# Nanobody mutations against a Cuscuta HMA domain

The nanobody covers a surface built mostly from β-strands and their adjoining loops, where small and hydrophobic side chains lie among lysines and acidic residues. This surface belongs to the target, an HMA domain-containing protein from Cuscuta sect. Cleistogrammica. All structures and binding outcomes here come from computer prediction, and none has been measured in an experiment.

Target sequence: MSNHEVCGMEMRINLDCPACCKKMDRILLRMKEIEKRKIDGKNNMVVVCGRFDYAEVAIKIRKKMRRRVEILDVQMFTAQPE

Starting nanobody (VHH): EVQLVESGGGLVQPGGSLRLSCAASGVTDSDSTMGWFRQAPGKGREFVATHWLFGRRERTNYADSVKGRFTISRDNAGNSVYLQMNSLRAEDTAVYYCLFVGIDDSDGVRLLRYWGQGTQVTVSS

In silico complex, binder last:
């Protein structure tokens, strides 16, 4: 049971070039745990939905893009903490 | 803007059944996660079940406490989610909330998250 499982995550990451957006799309496409993705390069935003460990996904993106990832919002799968 | 309308709650004896419905309006894309959480008096809101519907894939997940007794399903259009609750127990008494999670890309990309108003389920002899 993972404390970090979420069904959605909103991230900010620098994507101010078309090649960066294409690279992000390819990275996310290869992650089977991500069922839906949207990339907004104009606003440096990426939103993903599925069932995934949000820390693992953020770390993978940071490593592959070599850029800082800021997690802005998540929707947890498990019971909400008190 | 998405609106969620829950229905189907009520009073039932132990061992009985209820079927909850949650209809989402204002949705133009059925790709979403919909599910149910519940909150008993004096407790936090806890996960019950989710239904993932993305690109015609579907997956379900259940809390251990309801596995084998509850079944989540979605209508063909994907805008309504249902929770069939069988073999109900007193500990299932709670307000059941519908959850919708999706992506809005109408003005920048944002995570969408909406909760319903809740429907009361009471299991009492």
């Amino acid at each position: 049971m993972s404390n970090h499982e979420v069904c959605g995550m909103e991230m900010r990451i620098n994507l101010d070039c078309p090649a960066c957006c294409k690279k992000m799309d390819r990275i996310l496409l290869r992650m089977k745990e991500i069922e839906k993705r949207k990339i907004d390069g104009k606003n440096n935003m990426v939103v993903v939905c599925g069932r995934f460990d949000y820390a693992e996904v953020a770390i993978k993106i940071r490593k592959k893009m070599r850029r800082r990832v800021e997690i802005l919002d998540v929707q947890m799968f498990t019971a909400q903490p008190e | 803007e998405v609106q969620l309308v829950e229905s189907g709650g009520g009073l039932v004896q132990p061992g009985g059944s209820l079927r909850l419905s949650c209809a989402a309006s204002g949705v133009t894309d059925s790709d979403s996660t919909m599910g149910w959480f519940r909150q008993a008096p004096g407790k936090g809101r806890e996960f019950v079940a989710t239904h993932w519907l993305f690109g015609r894939r579907e997956r379900t997940n259940y809390a251990d406490s309801v596995k084998g007794r509850f079944t989540i399903s979605r209508d063909n259009a994907g805008n309504s989610v249902y929770l069939q609750m069988n073999s109900l127990r007193a500990e299932d008494t709670a307000v059941y909330y519908c959850l919708f999670v999706g992506i809005d890309d109408s003005d920048g990309v944002r995570l969408l998250r909406y909760w319903g108003q809740g429907t009361q389920v009471t299991v009492s002899s």

Residues are numbered sequentially along each chain, without an antibody numbering scheme. In the starting model, the binder's CDR1 meets target C7 and K36, its CDR2 reaches E35, G50 and R51, and its CDR3 runs across K38, V47 and D73 to Q75. Each mutant is made from, and compared with, the working design, meaning the best one so far.

## 1. V109E, L111V and R113F

All three mutations fall in CDR3. Binder V109 lies against target K38, D40 and V47, and L111 against G8, V47, D73 and V74. Binder R113 forms a salt bridge with target D73 and hydrogen bonds with V74 and Q75.

Predicted binding is far weaker, and the mutant is dropped. The model cannot place it reliably. Lost hydrophobic contact and a lost charge pair are both plausible causes, but their effects cannot be separated.

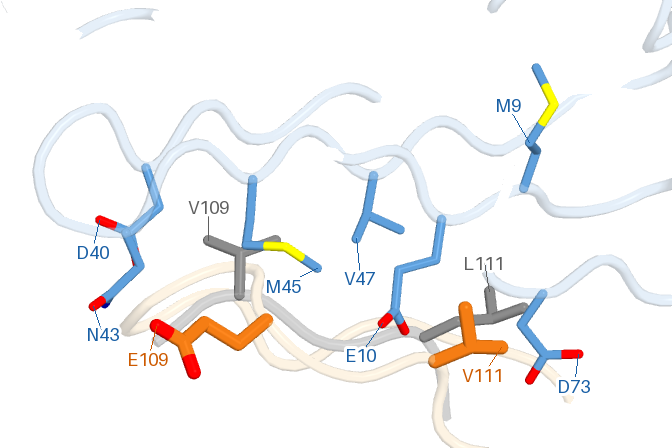
L111V and V109E laid onto the earlier design's pose near target E10, D40, V47 and D73, with old side chains gray, new ones orange and target residues blue. In every panel, a dashed line is a polar contact in that particular model; only those that persist from model to model count as bonds in the text.

## 2. R110I

Binder R110, in CDR3, only grazes target E10 and V47.

The mutation is predicted to be strongly deleterious, so arginine stays. No dependable binding mode emerges, and such light contacts do not explain so large a loss. Arginine may supply a useful positive charge near the acidic target E10, or help shape the loop.

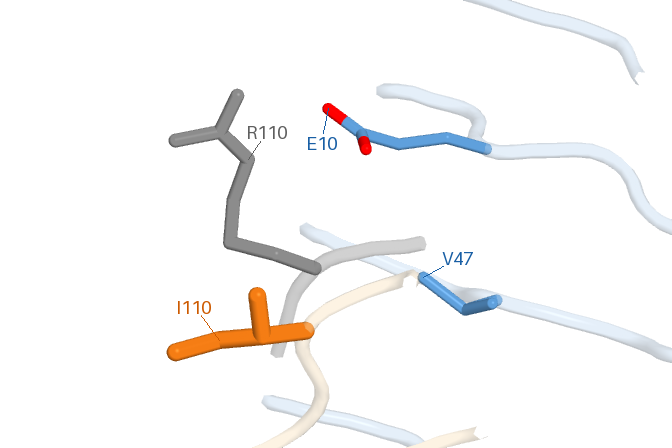
R110I laid onto the earlier design's pose, with target E10 and V47.

## 3. W52F

In CDR2, binder W52 rests against the target loop residues G50 and R51.

This mutation is predicted to be beneficial and enters the working design. F52 keeps the contact with target G50 but not R51, and binder T33 slips away from target C7. Fewer contacts do not account for a gain, though the smaller ring may fit more easily against the backbone that glycine leaves exposed.

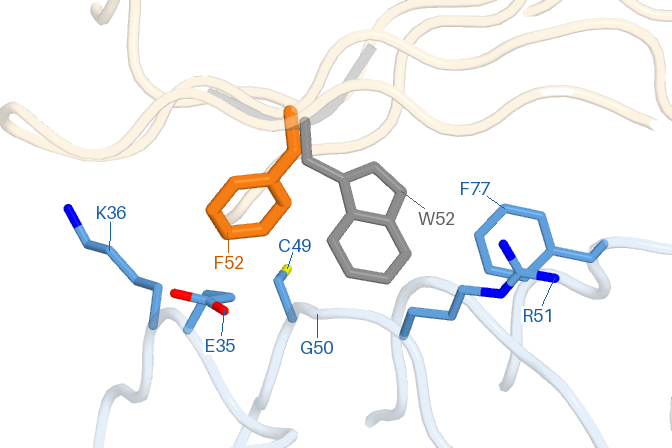
W52F with target E35, C49, G50, R51 and F77.

## 4. D105E

Binder D105, in CDR3, makes a salt bridge with target K38.

The change is predicted to be neutral and is not adopted. E105 preserves the bridge and also lies along the lysine's side chain. A flexible lysine can probably reach an acid of either length.

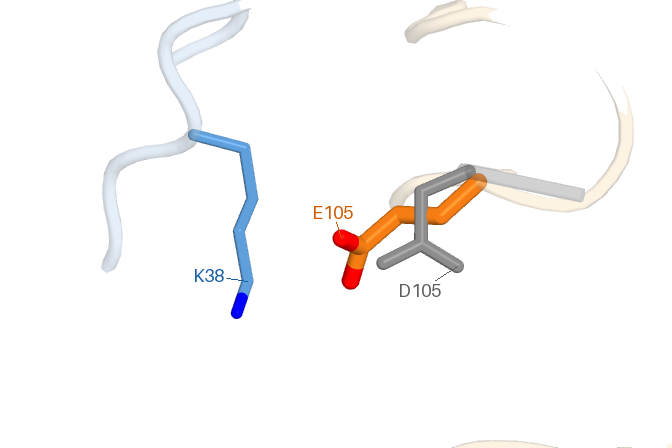
D105E beside target K38.

## 5. F52Y, R59G and L111Y

In CDR2, binder F52 touches target G50, and R59 pairs with target E35. In CDR3, L111 sits among target G8, V47, D73 and V74.

Together the mutations are predicted to be severely damaging, and none is kept. The complex cannot be modelled with confidence. Glycine removes a charge pair while the tyrosines add bulk and hydroxyl groups, and any of these could contribute.

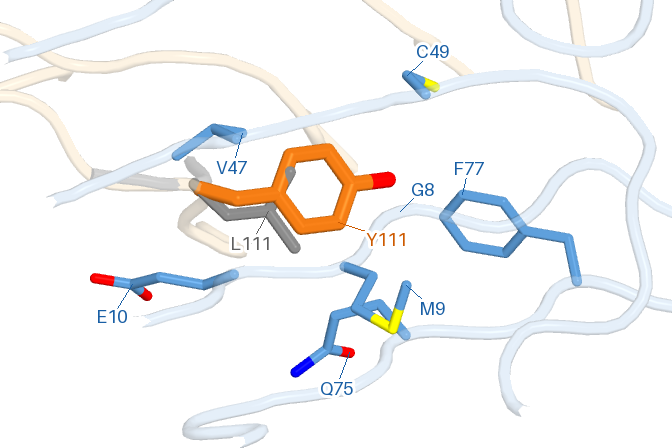
L111Y with target G8, E10, V47, C49 and Q75.

## 6. R57L, D105N and R113Y

Each original residue forms a salt bridge: binder R57 in CDR2 with target E35, and binder D105 and R113 in CDR3 with target K38 and D73, respectively.

Predicted binding falls sharply, leaving the working design unchanged. The mutant has no trustworthy placement on the target. All the replacements are uncharged, which suggests that charge pairing matters without showing which pair matters most.

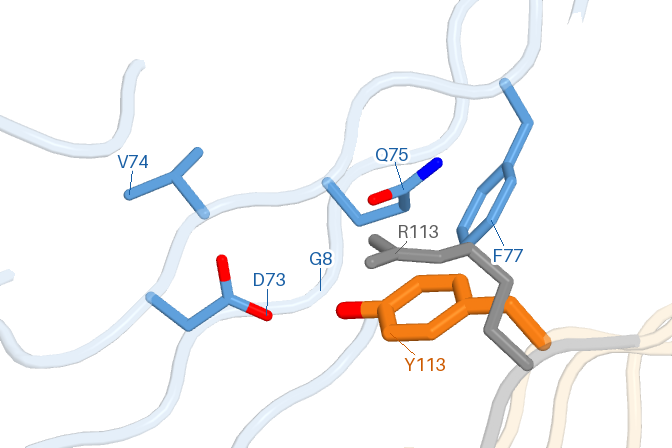
R113Y near target D73, V74 and Q75.

## 7. L111Y

Here binder L111 changes alone. Its side chain nestles among target G8, V47, D73 and V74, and a backbone hydrogen bond links it to target E10.

Tyrosine is predicted to be highly deleterious and is discarded. The model again settles on no reliable arrangement. The site seems shaped for leucine and may not accommodate a long, rigid ring. This mutation alone could account for the loss in mutant 5.

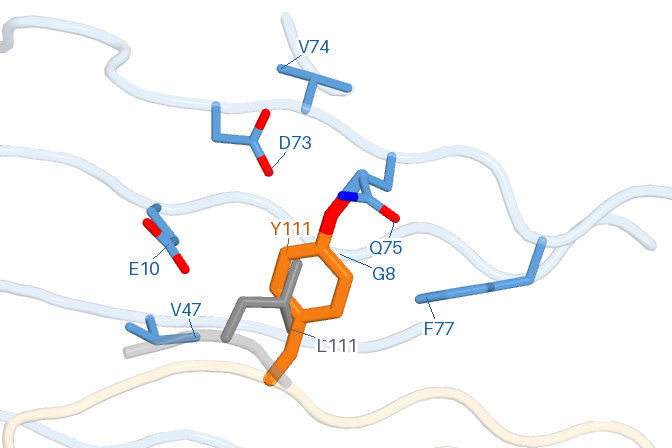
L111Y among target G8, E10, V47, D73 and V74.

## 8. T33I, D105E and G108L

Binder T33, in CDR1, now only brushes target C7. In CDR3, D105 pairs with target K38, and G108 makes glancing contact with target D40 and N43.

The combination is predicted to be advantageous, and all three mutations are carried forward. I33 settles against target C7, L108 against N43, and E105 keeps the bridge to K38. Binder framework residue N61 gains contact with target F77, while binder F47 shifts from F77 to T78.

Since D105E was neutral alone, the added hydrophobic surface is the likelier source of the gain, but neither T33I nor G108L can be credited individually.

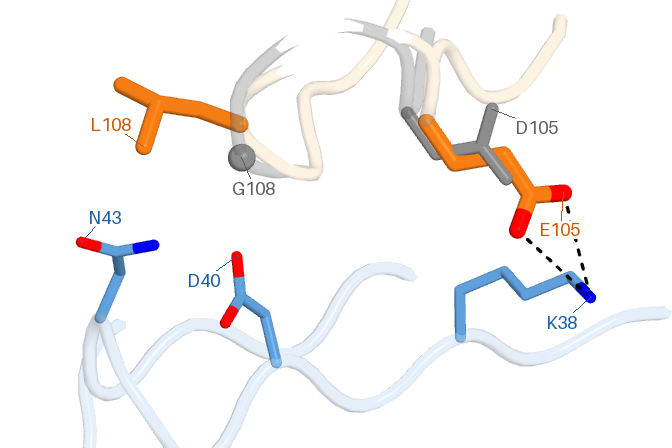
D105E and G108L with target K38, D40 and N43.

## 9. G55N

Binder G55 lies in CDR2 and has no consistent contact with the target.

Asparagine is predicted to be tolerated, with no gain to justify keeping it. N55 also stays clear of the target, and the loop apparently has room for its side chain.

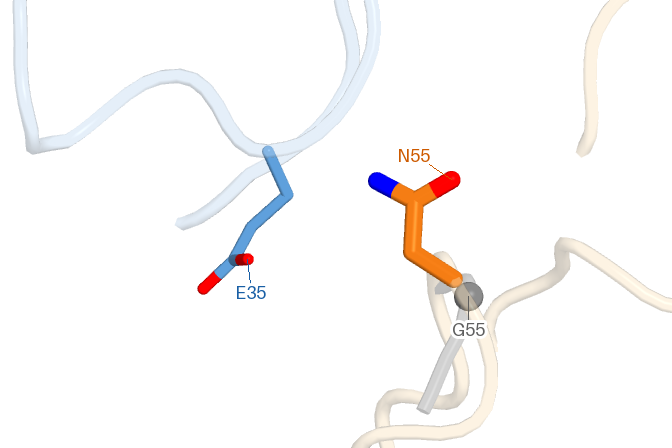
G55N with target E35.

## 10. R56T

The next CDR2 residue, binder R56, likewise makes no lasting contact with the target.

Predicted binding is essentially unchanged, and R56 remains. T56 finds no partner either, although binder R57 gains a hydrogen bond to the backbone of target E35. The charge at position 56 appears dispensable.

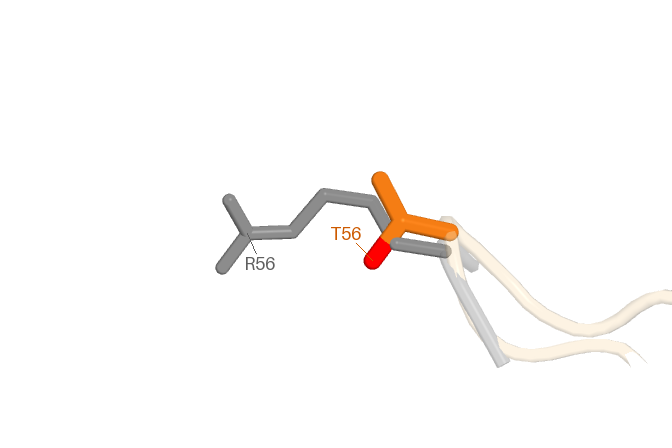
R56T, with no target residue close enough to draw.

## 11. D107E

In CDR3, binder D107 skims target D40.

The longer acid is predicted to be neutral and is not retained. E107 reaches target D40 and N43 only lightly. It probably changes little because it keeps the same charge at the edge of the interface.

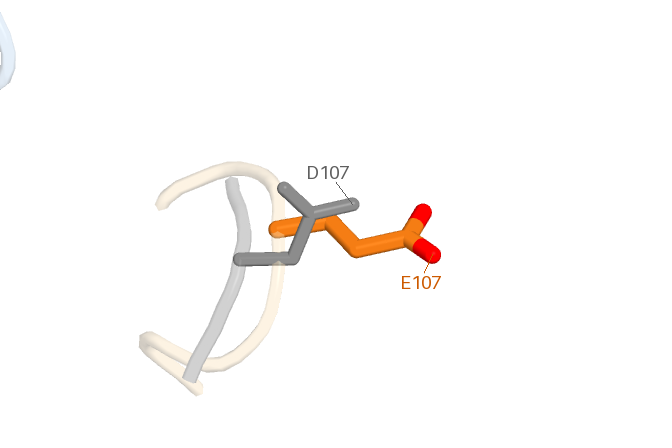
D107E, with no target residue within drawing range.

## 12. F52W

This mutation restores the original tryptophan. In the working design, binder F52 contacts target G50, R51 and F77.

The reversal is predicted to be deleterious, so phenylalanine stays. W52 keeps those contacts and adds target E35, but binder N61 loses a hydrogen bond to target R51. As in mutant 3, the larger ring touches more yet fares worse, perhaps because it displaces its neighbours.

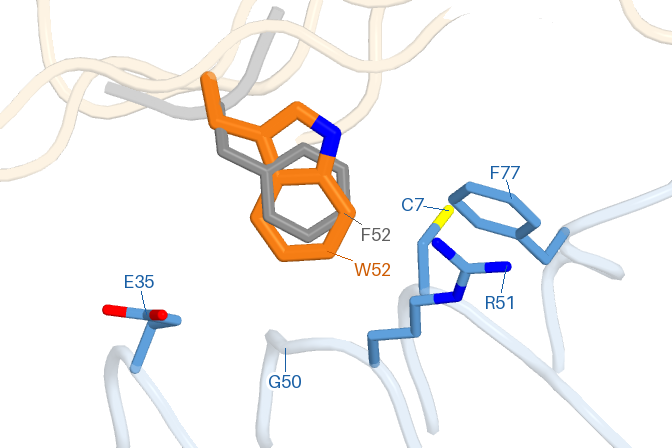
F52W with target C7, E35, G50, R51 and F77.

## 13. I33A

Binder I33, in CDR1, leans against target C7.

With alanine, predicted binding is weaker, and I33 is retained. A33 no longer holds the contact, and nearby binder D31 loses its close fit against target K36. Covering the fairly nonpolar cysteine seems to take more than a methyl group.

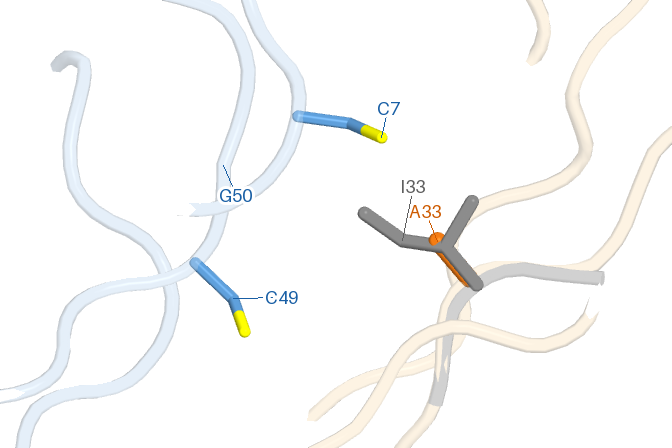
I33A with target C7, C49 and G50.

## 14. L112V

Binder L112 sits between L111 and R113 in CDR3 but has no regular contact with the target.

Valine is predicted to be beneficial and joins the working design. V112 does not engage the target either. Elsewhere, binder L108 gains contact with target M45, L111 with M9 and F47 with F77, while binder I103 loses target K36 and R37. The benefit is probably indirect: β-branched valine favors an extended backbone and may seat its neighbours better.

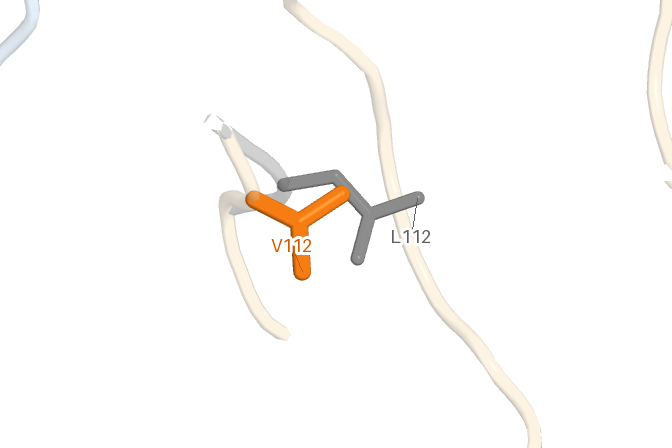
L112V, with no target residue near enough to show.

## 15. D31N

In CDR1, binder D31 lies against target K36 and forms a salt bridge with it.

The mutation is predicted to be damaging and is set aside. N31 still touches the lysine, but the bridge is gone. Because asparagine is nearly the same size as aspartate, the missing charge is the likely cause.

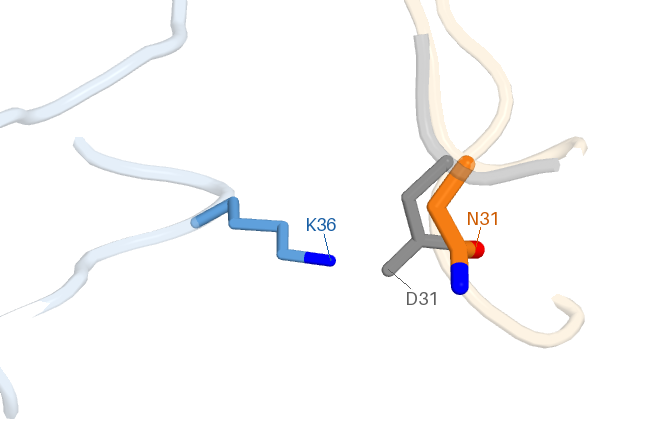
D31N beside target K36.

## 16. L111I

Binder L111 now contacts target G8, M9, V47, D73 and V74, and retains its backbone hydrogen bond to E10.

Predicted binding is far weaker with isoleucine, so leucine stays. No credible complex is modelled. The two residues match in size and hydrophobicity, which points to shape: branching next to the backbone may crowd the site or disturb the hydrogen bond. Valine, present in mutant 1, branches the same way.

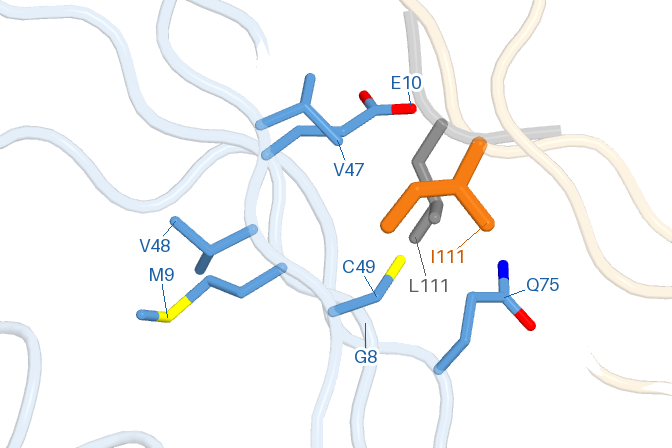
L111I with target G8, M9, E10, V47 and Q75.

## 17. D29I, I33Y and V101P

In CDR1, binder D29 has only a faint contact with target K36, and I33 covers target C7. Binder V101, in CDR3, touches target C7 and Q75.

This set is predicted to be strongly deleterious and is not kept. Its position on the target is uncertain. Tyrosine could crowd C7, proline could distort CDR3, and isoleucine removes a charge near K36, but no single cause is isolated.

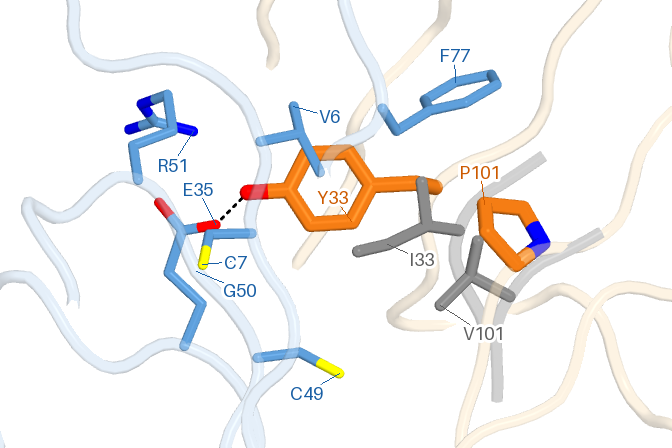
I33Y and V101P with target C7, C49, G50 and F77.

## 18. R113N

Binder R113 forms a salt bridge with target D73 and hydrogen bonds with Q75 and the backbone of V74.

Asparagine is predicted to be damaging, and arginine is retained. N113 keeps only the bond to target Q75. Binder V109 also loses its contact with target K38 and its backbone hydrogen bond to D40. Arginine's reach and charge may therefore help anchor this whole stretch of CDR3.

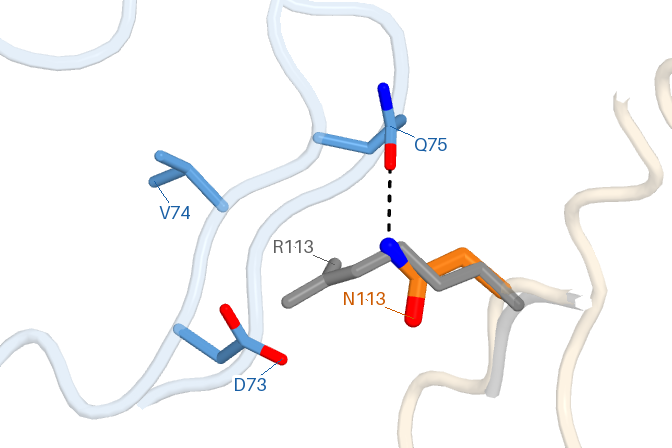
R113N with target D73, V74 and Q75.

## 19. D31Y, R59P and R113H

Binder D31, R59 and R113, one in each CDR, form salt bridges with target K36, E35 and D73, respectively.

Predicted binding is much weaker, and the working design stands. Y31 still lies against target K36, P59 has no stable contact, and H113 hydrogen bonds to D73 and touches Q75. None preserves its salt bridge. The loss fits mutants 15 and 18, though proline may also strain CDR2.

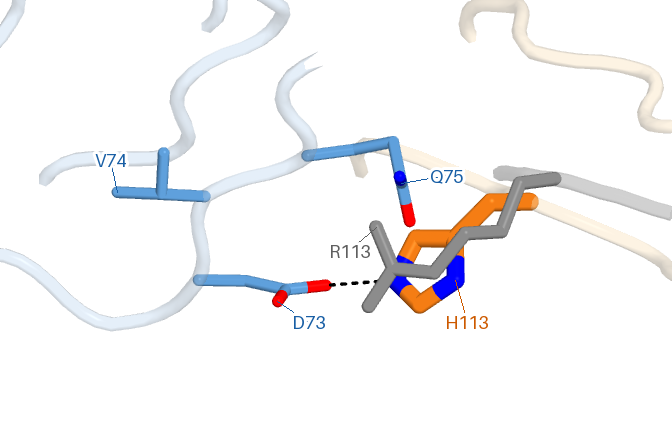
R113H with target D73, V74 and Q75.

## The resulting design

The best design is mutant 14, carrying T33I, W52F, D105E, G108L and L112V. Its interface is modelled with confidence, and its predicted binding is far stronger than that of the starting nanobody.

Final sequence: EVQLVESGGGLVQPGGSLRLSCAASGVTDSDSIMGWFRQAPGKGREFVATHFLFGRRERTNYADSVKGRFTISRDNAGNSVYLQMNSLRAEDTAVYYCLFVGIDESDLVRLVRYWGQGTQVTVSS

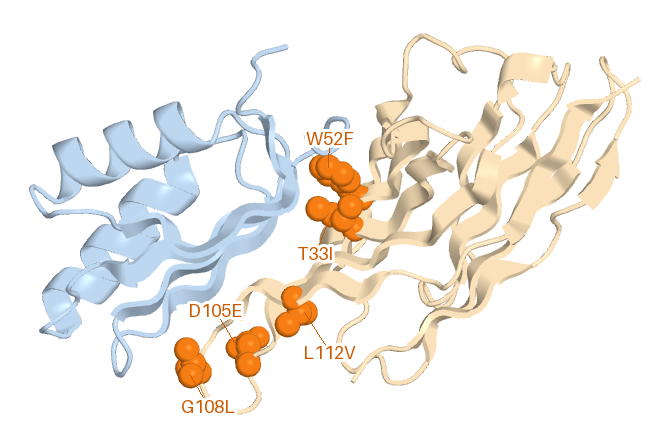
The whole final complex, with the target pale blue, the binder pale orange and side chains that differ from the start as orange spheres.

## What this target wants

The predictions favor closely fitted hydrophobic side chains on the target's strands. The clearest case is leucine at binder position 111, over target G8, M9 and V47. Isoleucine at 33 suits target C7, and phenylalanine at 52 suits the G50 loop. Binder I103 and V109 also cover target V47, and L108 reaches M45, though their individual contributions are untested.

Around this core, the predictions favor complementary charges: aspartate at binder 31 for target K36, arginine at 113 for D73, and arginine at 110, which pairs with E10 in the final model. Either acid at binder 105 serves target K38. The binder arginines at 57 and 59, facing target E35, change only in combinations, so the case for them is less direct.

Away from direct contact, valine at binder 112 is favored over leucine, while positions 55, 56 and 107 accept the substitutions tried. The changes the predictions advise against are tyrosine or isoleucine at 111, tryptophan at 52, alanine at 33, and removing the charge at 31, 110 or 113.